# Minibinder design review: 7,8-dihydroneopterin aldolase

The target is bacterial 7,8-dihydroneopterin aldolase.

Target sequence: MGQDKIILAGLEFYGFHGNHPAEQQLGQPFIVDLELYLDLEPAGRTDALEATVNYGQVYRLVQEIVTGRPYKLLEALAAAISDGILAGFPVDEVLVRVKKPRAPLPGSFDYAAVEIRRRRKE

Starting binder: RIIDLNDKGSIDVDELLEGAKEKAGGDEDEVEEIEDAYEKIIRYLGSKKKLEDHFRSILRHLKKRSGDDDSIYSFDKAVELFLLLIEIFKNV

Here is the predicted structure of the unmutated complex.
């Protein structure tokens, strides 16, 4: 029961986050994966839109955050996304993964990422 | 001379590299750092064509963020922005 979730994966936006000043001037793509934890039984039983989370609205919130003010750290960006989701939507817990596929690292890789998990405070 | 983002052939990263090296003003250490970073970027992206595509994407996004309606950069401005990309990889 506590494992039901909505998944939004591969949300790509161009942002200007980074600790290096040139990253904040040039920008780069960031990819966000989300897991939104809530009880999905009511929506499955009733087929009622109000019984679930509008993932289109979640998408727009993430877009506004990632394309908005720059953050130096992926941790801060991920926290801002997590905070926004928990404040704006009736989810019990959110997992936020922010991927940085063009991270300037010495070597070949697919991406660097930060993943956080946050629960709504009661 | 100009770079037109709607013309796929208008971006030539070897010419941008040469422009970047000219801005070093004869500083041999700086030229070497620029060349080393350029080779690192190509190695990470896989080809000069992928670097050209990547840089075109950067330039398009900067036009959108600034609100400019045109698709044109001067070559000097493009070199300036290319040098920022080089700077990111100098210490990698």
């Amino acid at each position: 029961m506590g494992q039901d979730k909505i998944i939004l994966a591969g949300l790509e936006f161009y942002g200007f986050h980074g600790n290096h000043p040139a990253e904040q001037q040039l920008g780069q793509p960031f990819i966000v994966d989300l897991e939104l934890y809530l009880d999905l039984e009511p929506a499955g039983r009733t087929d009622a839109l109000e019984a679930t989370v509008n993932y289109g609205q979640v998408y727009r919130l993430v877009q506004e955050i990632v394309t908005g003010r720059p953050y130096k750290l992926l941790e801060a960006l991920a926290a801002a996304i997590s905070d926004g989701i928990l404040a704006g939507f009736p989810v019990d817990e959110v997992l936020v993964r922010v991927k940085k596929p063009r991270a300037p690292l010495p070597g070949s890789f697919d991406y660097a990422a930060v993943e956080i998990r946050r629960r709504r405070k009661e | 001379r100009i770079i037109d983002l709607n013309d796929k052939g208008s971006i030539d990263v070897d010419e941008l590299l040469e422009g970047a090296k000219e801005k070093a003003g004869g500083d041999e250490d700086e030229v070497e750092e620029i060349e080393d970073a350029y080779e690192k970027i190509i190695r990470y992206l896989g080809s000069k064509k992928k670097l050209e595509d990547h840089f075109r994407s950067i330039l398009r996004h900067l036009k959108k963020r600034s609100g400019d309606d045109d698709s044109i950069y001067s070559f000097d401005k493009a070199v300036e922005l290319f040098l920022l990309l080089i700077e990111i990889f100098k210490n990698v």

All structures and binding outcomes here come from computation, not experiment.

## Leucine 81 to phenylalanine, valine 92 to glutamate

In the starting binder, the first baseline, Leu81 in helix 4 touches target Leu26, while the terminal Val92 lies against target Pro104, Leu105 and Pro106. Together, the substitutions produce looser predicted binding.

Phe81 still meets Leu26, but Glu92 keeps only Leu105, and binder Ile88 and Phe89 lose Pro104. A carboxylate probably suits this nonpolar loop poorly, though either substitution could be responsible.

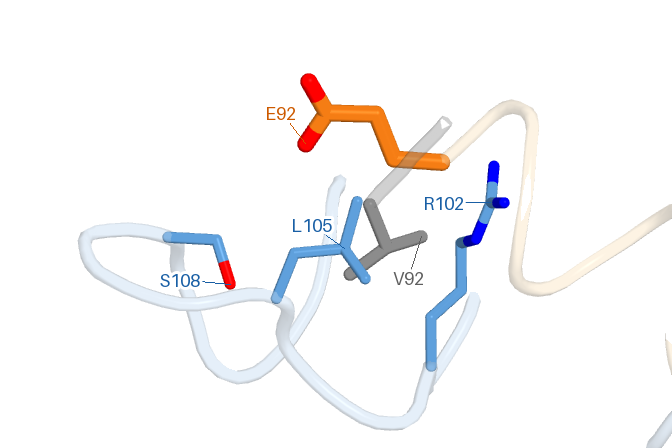
Valine 92 (gray) to glutamate (orange), with target Arg102, Leu105 and Ser108 (blue) and the old binder overlaid on the new pose. Dashes in these pictures mark polar contacts in a single prediction; a bond that most other predictions lack is treated as absent in the text.

## Histidine 61 to methionine

Binder His61, in helix 3, rests against target Tyr14. With methionine, modelled binding moves sharply downward from the baseline.

The variant cannot be placed reliably on the target, so its contacts offer no explanation. A flexible chain may be a poor replacement for a flat, polar ring beside Tyr14.

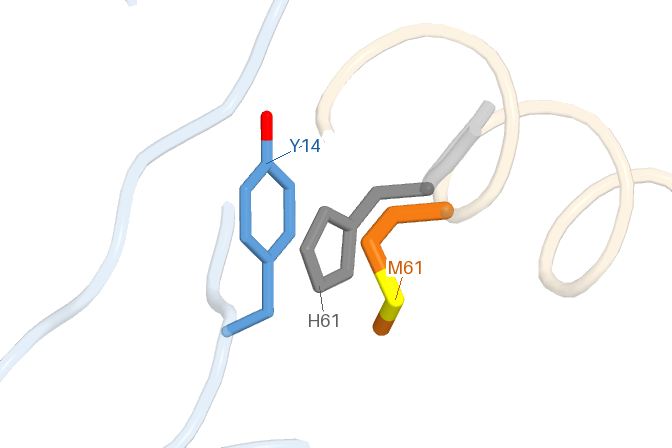
Histidine 61 to methionine, with target Tyr14.

## Glutamate 87 to glutamine

Binder Glu87, in helix 4, only grazes target His20. Glutamine renders the binder about as potent as the baseline in prediction, and is not kept.

The Gln87 backbone hydrogen-bonds to His20. Such a bond needs no particular side chain, which may be why removing the charge matters little.

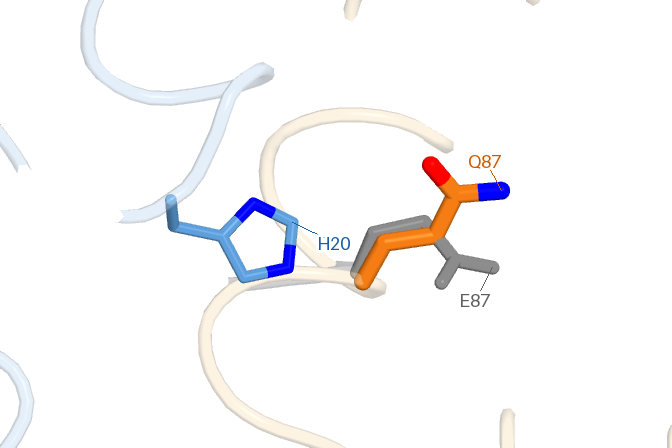
Glutamate 87 to glutamine, with target His20.

## Isoleucine 58 to arginine

This variant examines arginine in place of binder Ile58, which contacts target Leu26 from helix 3. Predicted binding is greatly diminished.

Arg58 reaches target Tyr14 and Leu26 and hydrogen-bonds to the target's Gly27 backbone, while binder Leu81 loses Leu26. The added bond probably cannot repay the cost of putting a charge among nonpolar side chains.

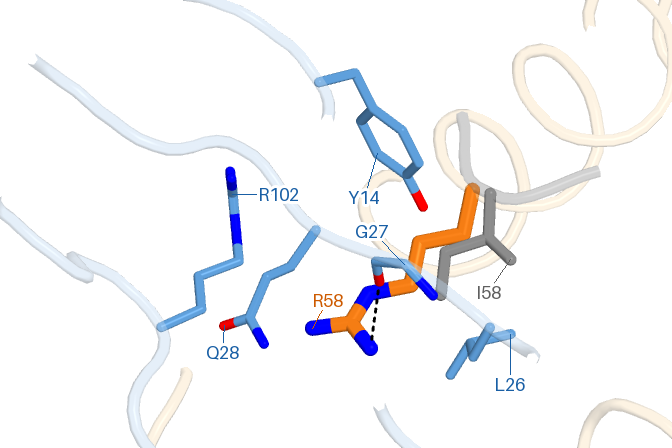
Isoleucine 58 to arginine, with target Tyr14, Leu26 and Gly27.

## Histidine 54 to tyrosine

Binder His54, in helix 3, lies against target Arg102. Tyrosine produces tighter predicted binding, and this variant becomes the baseline.

Tyr54 has the same partner, so the contacts alone do not explain the gain. Its larger ring may offer the arginine better stacking or a cation–π interaction.

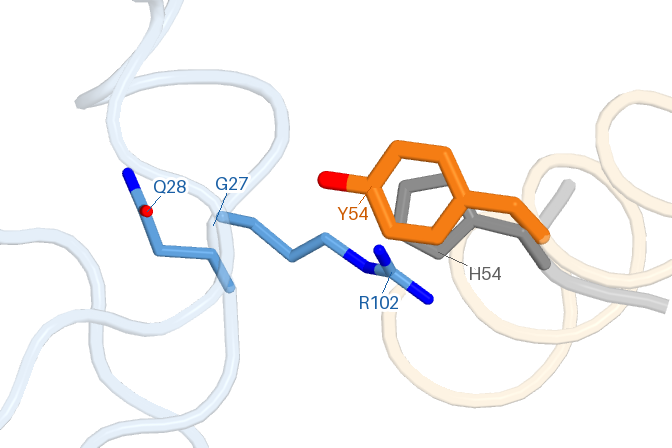
Histidine 54 to tyrosine, with target Gly27, Gln28 and Arg102.

## Histidine 61 to leucine, phenylalanine 89 to aspartate

Binder His61 touches target Tyr14, and Phe89 in helix 4 touches target Pro104. With both replaced, modelled binding falls far below the baseline.

Leu61 retains Tyr14, but Asp89 meets target Pro106 and the pose shifts. Binder Tyr44 loses target Phe109 and its hydrogen bond to the target's Ala103 backbone. Losing either ring could be costly, as could placing a charge beside the prolines.

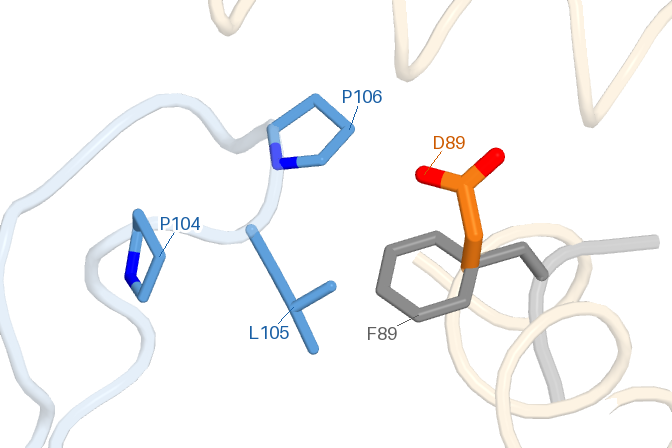
Phenylalanine 89 to aspartate, with target Pro104, Leu105 and Pro106.

## Leucine 84 to isoleucine, isoleucine 88 to asparagine

In binder helix 4, Leu84 covers target Ala22, Gln25 and Leu26, while Ile88 spans target Ala22, Glu23 and Pro104. The pair of substitutions is predicted to render the binder much less potent.

Ile84 loses Gln25, and Asn88 keeps only Ala22. The nonpolar bridge between the target's helix and its Pro104 loop appears broken, although the two effects cannot be separated.

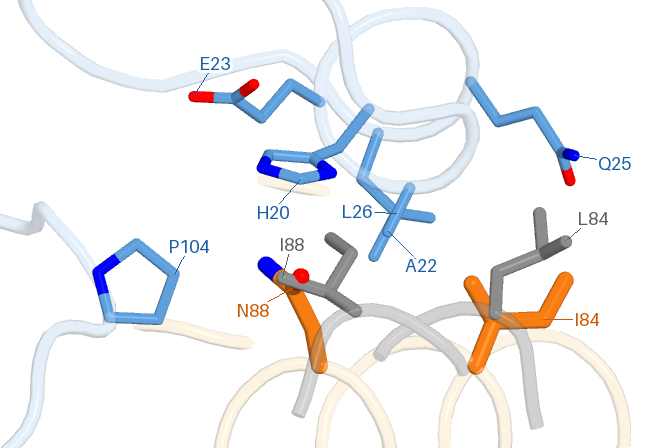
Leucine 84 to isoleucine and isoleucine 88 to asparagine, with target Ala22, Glu23, Gln25, Leu26 and Pro104.

## Tyrosine 54 to alanine, isoleucine 58 to tyrosine

Here binder Tyr54, which touches target Arg102, shrinks, while Ile58, which touches target Leu26, grows. Computed binding is greatly diminished.

No dependable bound arrangement emerges. Lost cover for Arg102 and crowding near Leu26 are both possible causes.

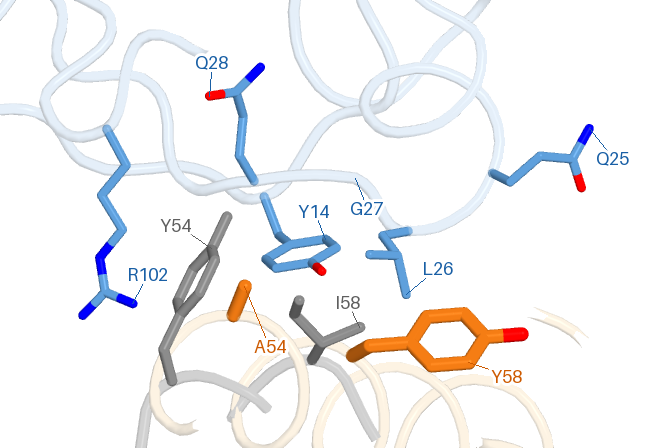
Tyrosine 54 to alanine and isoleucine 58 to tyrosine, with target Tyr14, Leu26 and Arg102.

## Arginine 65 to leucine

Binder Arg65, in helix 3, leans on target Phe16. Leucine produces roughly equivalent predicted binding, and the baseline stays.

Leu65 also contacts Phe16. Binder Glu87 gains target Ala22, while binder Leu62 loses target Leu26. Hydrocarbon contact seems to matter more than charge at position 65.

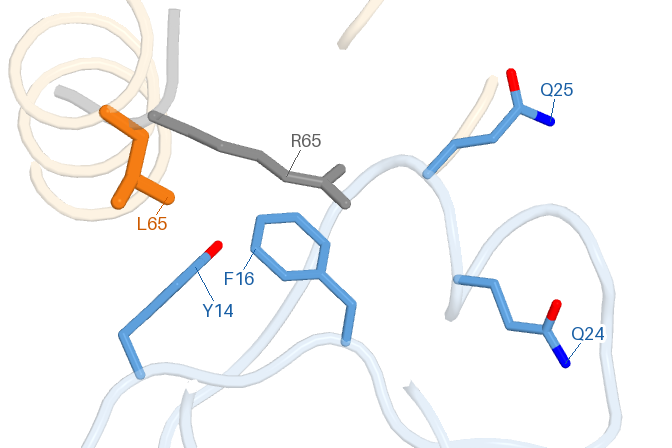
Arginine 65 to leucine, with target Tyr14, Phe16, Gln24 and Gln25.

## Arginine 65 to serine, isoleucine 88 to tyrosine

Binder Arg65 meets target Phe16, and Ile88 meets target Ala22, Glu23 and Pro104. After both substitutions, modelled binding moves steeply downward.

Ser65 keeps Phe16. Tyr88 adds target His20 and a hydrogen bond to Glu23 but gives up Pro104, and binder Tyr44 loses its bonds to the target backbone at Arg102 and Ala103. The bulky ring may unsettle the fit against that loop, though the small serine could also contribute.

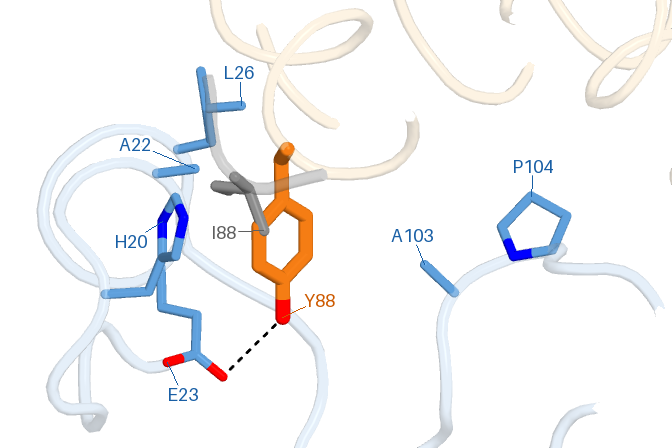
Isoleucine 88 to tyrosine, with target His20, Ala22, Glu23 and Pro104.

## Isoleucine 58 to serine, leucine 62 to serine

Both of these binder residues contact target Leu26 from helix 3, and Leu62 also reaches target Phe16. The serines render the binder far less potent in prediction.

Ser58 still touches Leu26, but Ser62 has no lasting partner, and binder Leu81 loses Leu26. Small polar side chains probably leave this hydrophobic patch poorly covered.

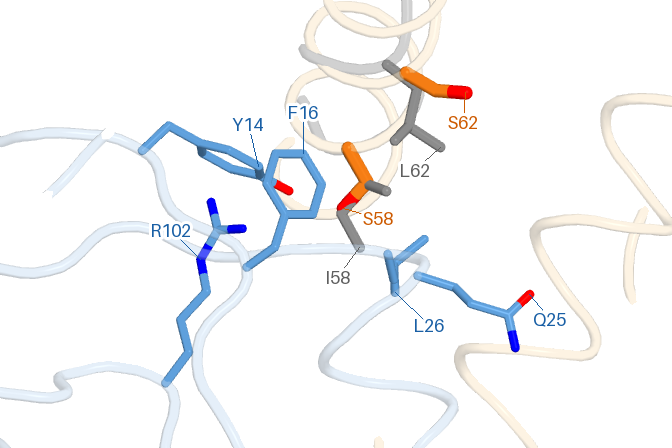
Isoleucine 58 to serine and leucine 62 to serine, with target Tyr14, Phe16 and Leu26.

## Valine 31 to isoleucine, leucine 85 to tyrosine

This variant alters binder Val31, which sits in helix 2 without consistent target contact, and Leu85, which meets target Leu26 from helix 4. Predicted binding is enhanced, and both substitutions enter the baseline.

Ile31 still lacks a partner, and Tyr85 still touches Leu26, so the contacts leave the gain unexplained. The ring may cover Leu26 more fully, or isoleucine may improve the binder's own packing.

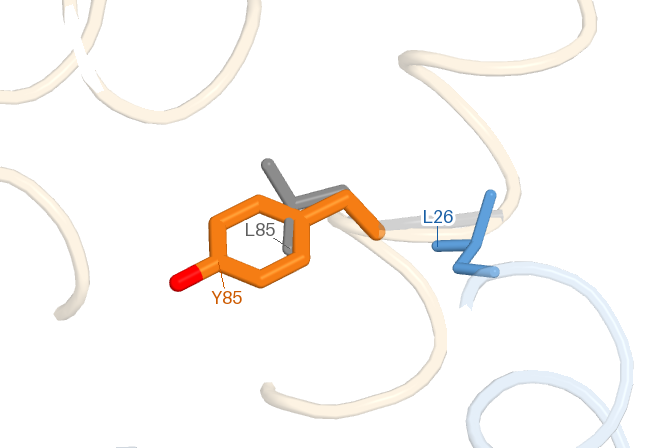
Leucine 85 to tyrosine, with target Leu26.

## Phenylalanine 89 to valine

Binder Phe89 sits against target Pro104. Compared with the baseline, valine produces much looser predicted binding.

Val89 contacts target Leu105 instead, and binder Tyr44 loses its bonds to the target backbone at Arg102 and Ala103. Aromatic rings stack well on proline, and this one probably helps position the binder against the whole loop.

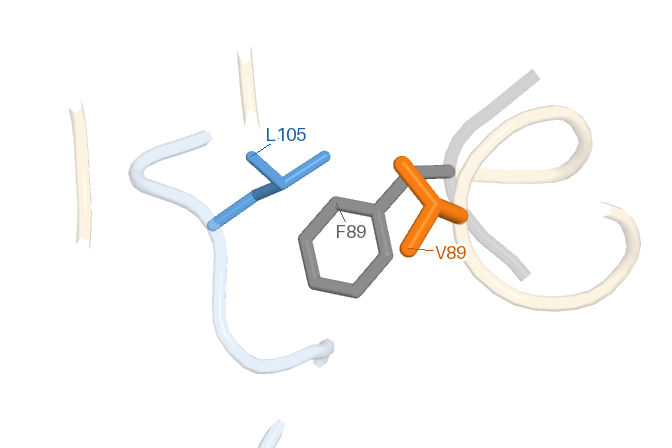
Phenylalanine 89 to valine, with target Leu105 and the old binder overlaid on the new pose.

## Isoleucine 58 to valine, leucine 84 to valine

Binder Ile58 touches target Leu26, and Leu84 touches target Ala22, Gln25 and Leu26. With each a carbon smaller, modelled binding drops sharply.

Both valines keep those partners, but binder Tyr44 loses packing against target Ala103 and Phe109, and binder Glu87 loses a backbone hydrogen bond to target His20. Shorter side chains may reach the same residues while filling the space less snugly.

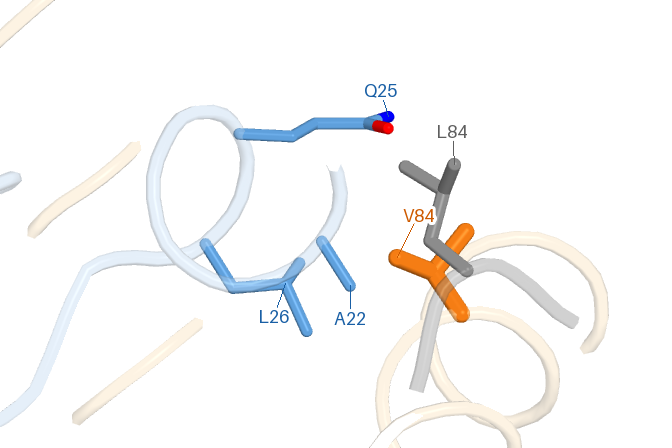
Leucine 84 to valine, with target Ala22, Gln25 and Leu26.

## Tyrosine 44 to histidine

Binder Tyr44, in helix 2, contacts target Arg102, Ala103 and Phe109, and hydrogen-bonds to the backbone of the first two. Histidine is predicted to render the binder more potent, and joins the baseline.

His44 keeps Arg102 and Phe109 but bonds to the target backbone at Leu105 and Gly107. Binder Lys40 gains target Pro106, and binder Tyr54 gains target Pro29. The smaller polar ring may let the loop sit closer.

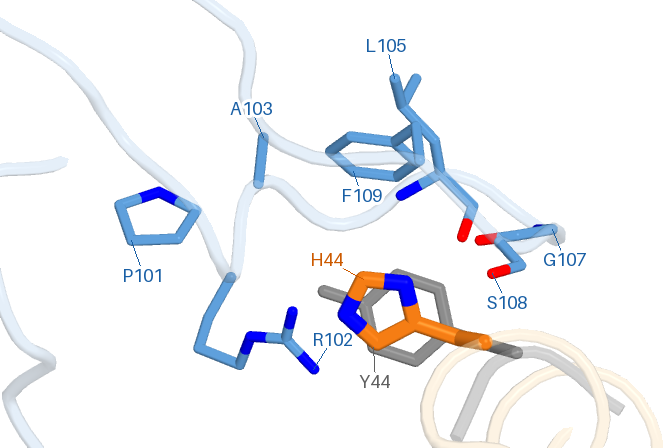
Tyrosine 44 to histidine, with target Arg102, Ala103, Leu105, Gly107 and Phe109.

## Alanine 20 to valine, histidine 44 to serine

Binder Ala20, in helix 1, has no regular target partner, whereas His44 engages target Arg102, Leu105, Gly107 and Phe109. Predicted binding is essentially unaffected by the pair of substitutions, and the baseline stays.

Ser44 loses Phe109 and Gly107 but keeps the bond to the Leu105 backbone and adds hydrogen bonds to Arg102. These may offset the missing ring, assuming Val20 contributes little.

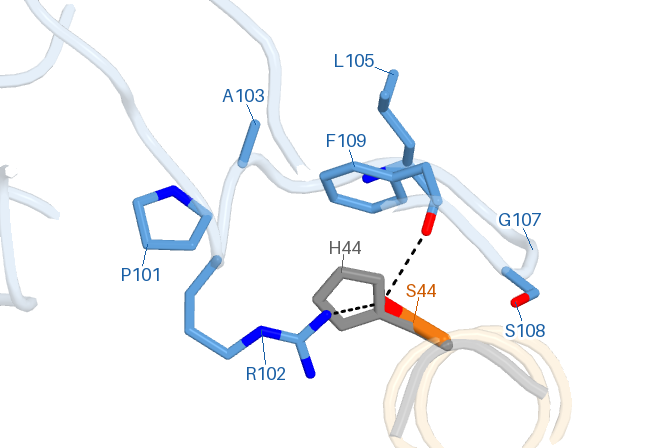
Histidine 44 to serine, with target Arg102, Leu105, Gly107 and Phe109.

## The best design and what the target wants

The best design carries valine 31 to isoleucine, tyrosine 44 to histidine, histidine 54 to tyrosine and leucine 85 to tyrosine. It is predicted to bind far better than the start, with a confidently modelled interface.

Final binder: RIIDLNDKGSIDVDELLEGAKEKAGGDEDEIEEIEDAYEKIIRHLGSKKKLEDYFRSILRHLKKRSGDDDSIYSFDKAVELFLLYIEIFKNV

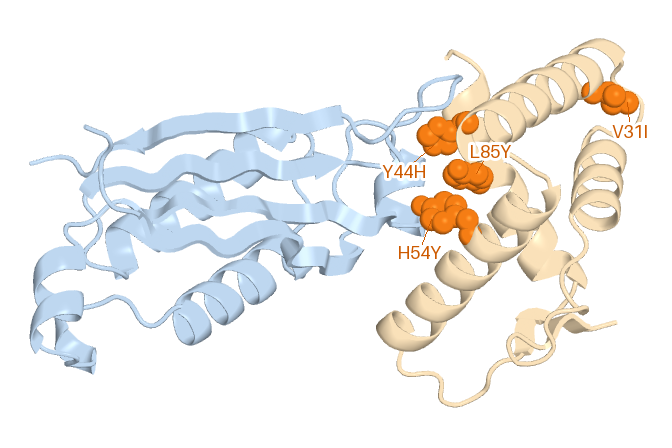
The final complex, with the target pale blue, the binder pale orange and side chains that differ from the start as orange spheres.

The predictions favor close nonpolar packing around target Leu26, supplied by binder Ile58, Leu62, Leu81, Leu84 and Tyr85. Arginine at 58 fares badly alone, as do paired substitutions that shrink this cluster. Nearby, they favor keeping binder His61 against target Tyr14, while position 65 accepts arginine or leucine against target Phe16.

Along the target loop from Arg102 to Phe109, they favor binder Tyr54 against Arg102, and binder Phe89, Ile88 and Val92 around Pro104, although positions 88 and 92 are varied only in pairs. Binder position 44 appears to suit a compact polar residue that bonds to the loop's backbone: histidine, or perhaps serine.

Above all, the predictions argue against trading well-fitted nonpolar contacts for charge or polarity, even where a new hydrogen bond results.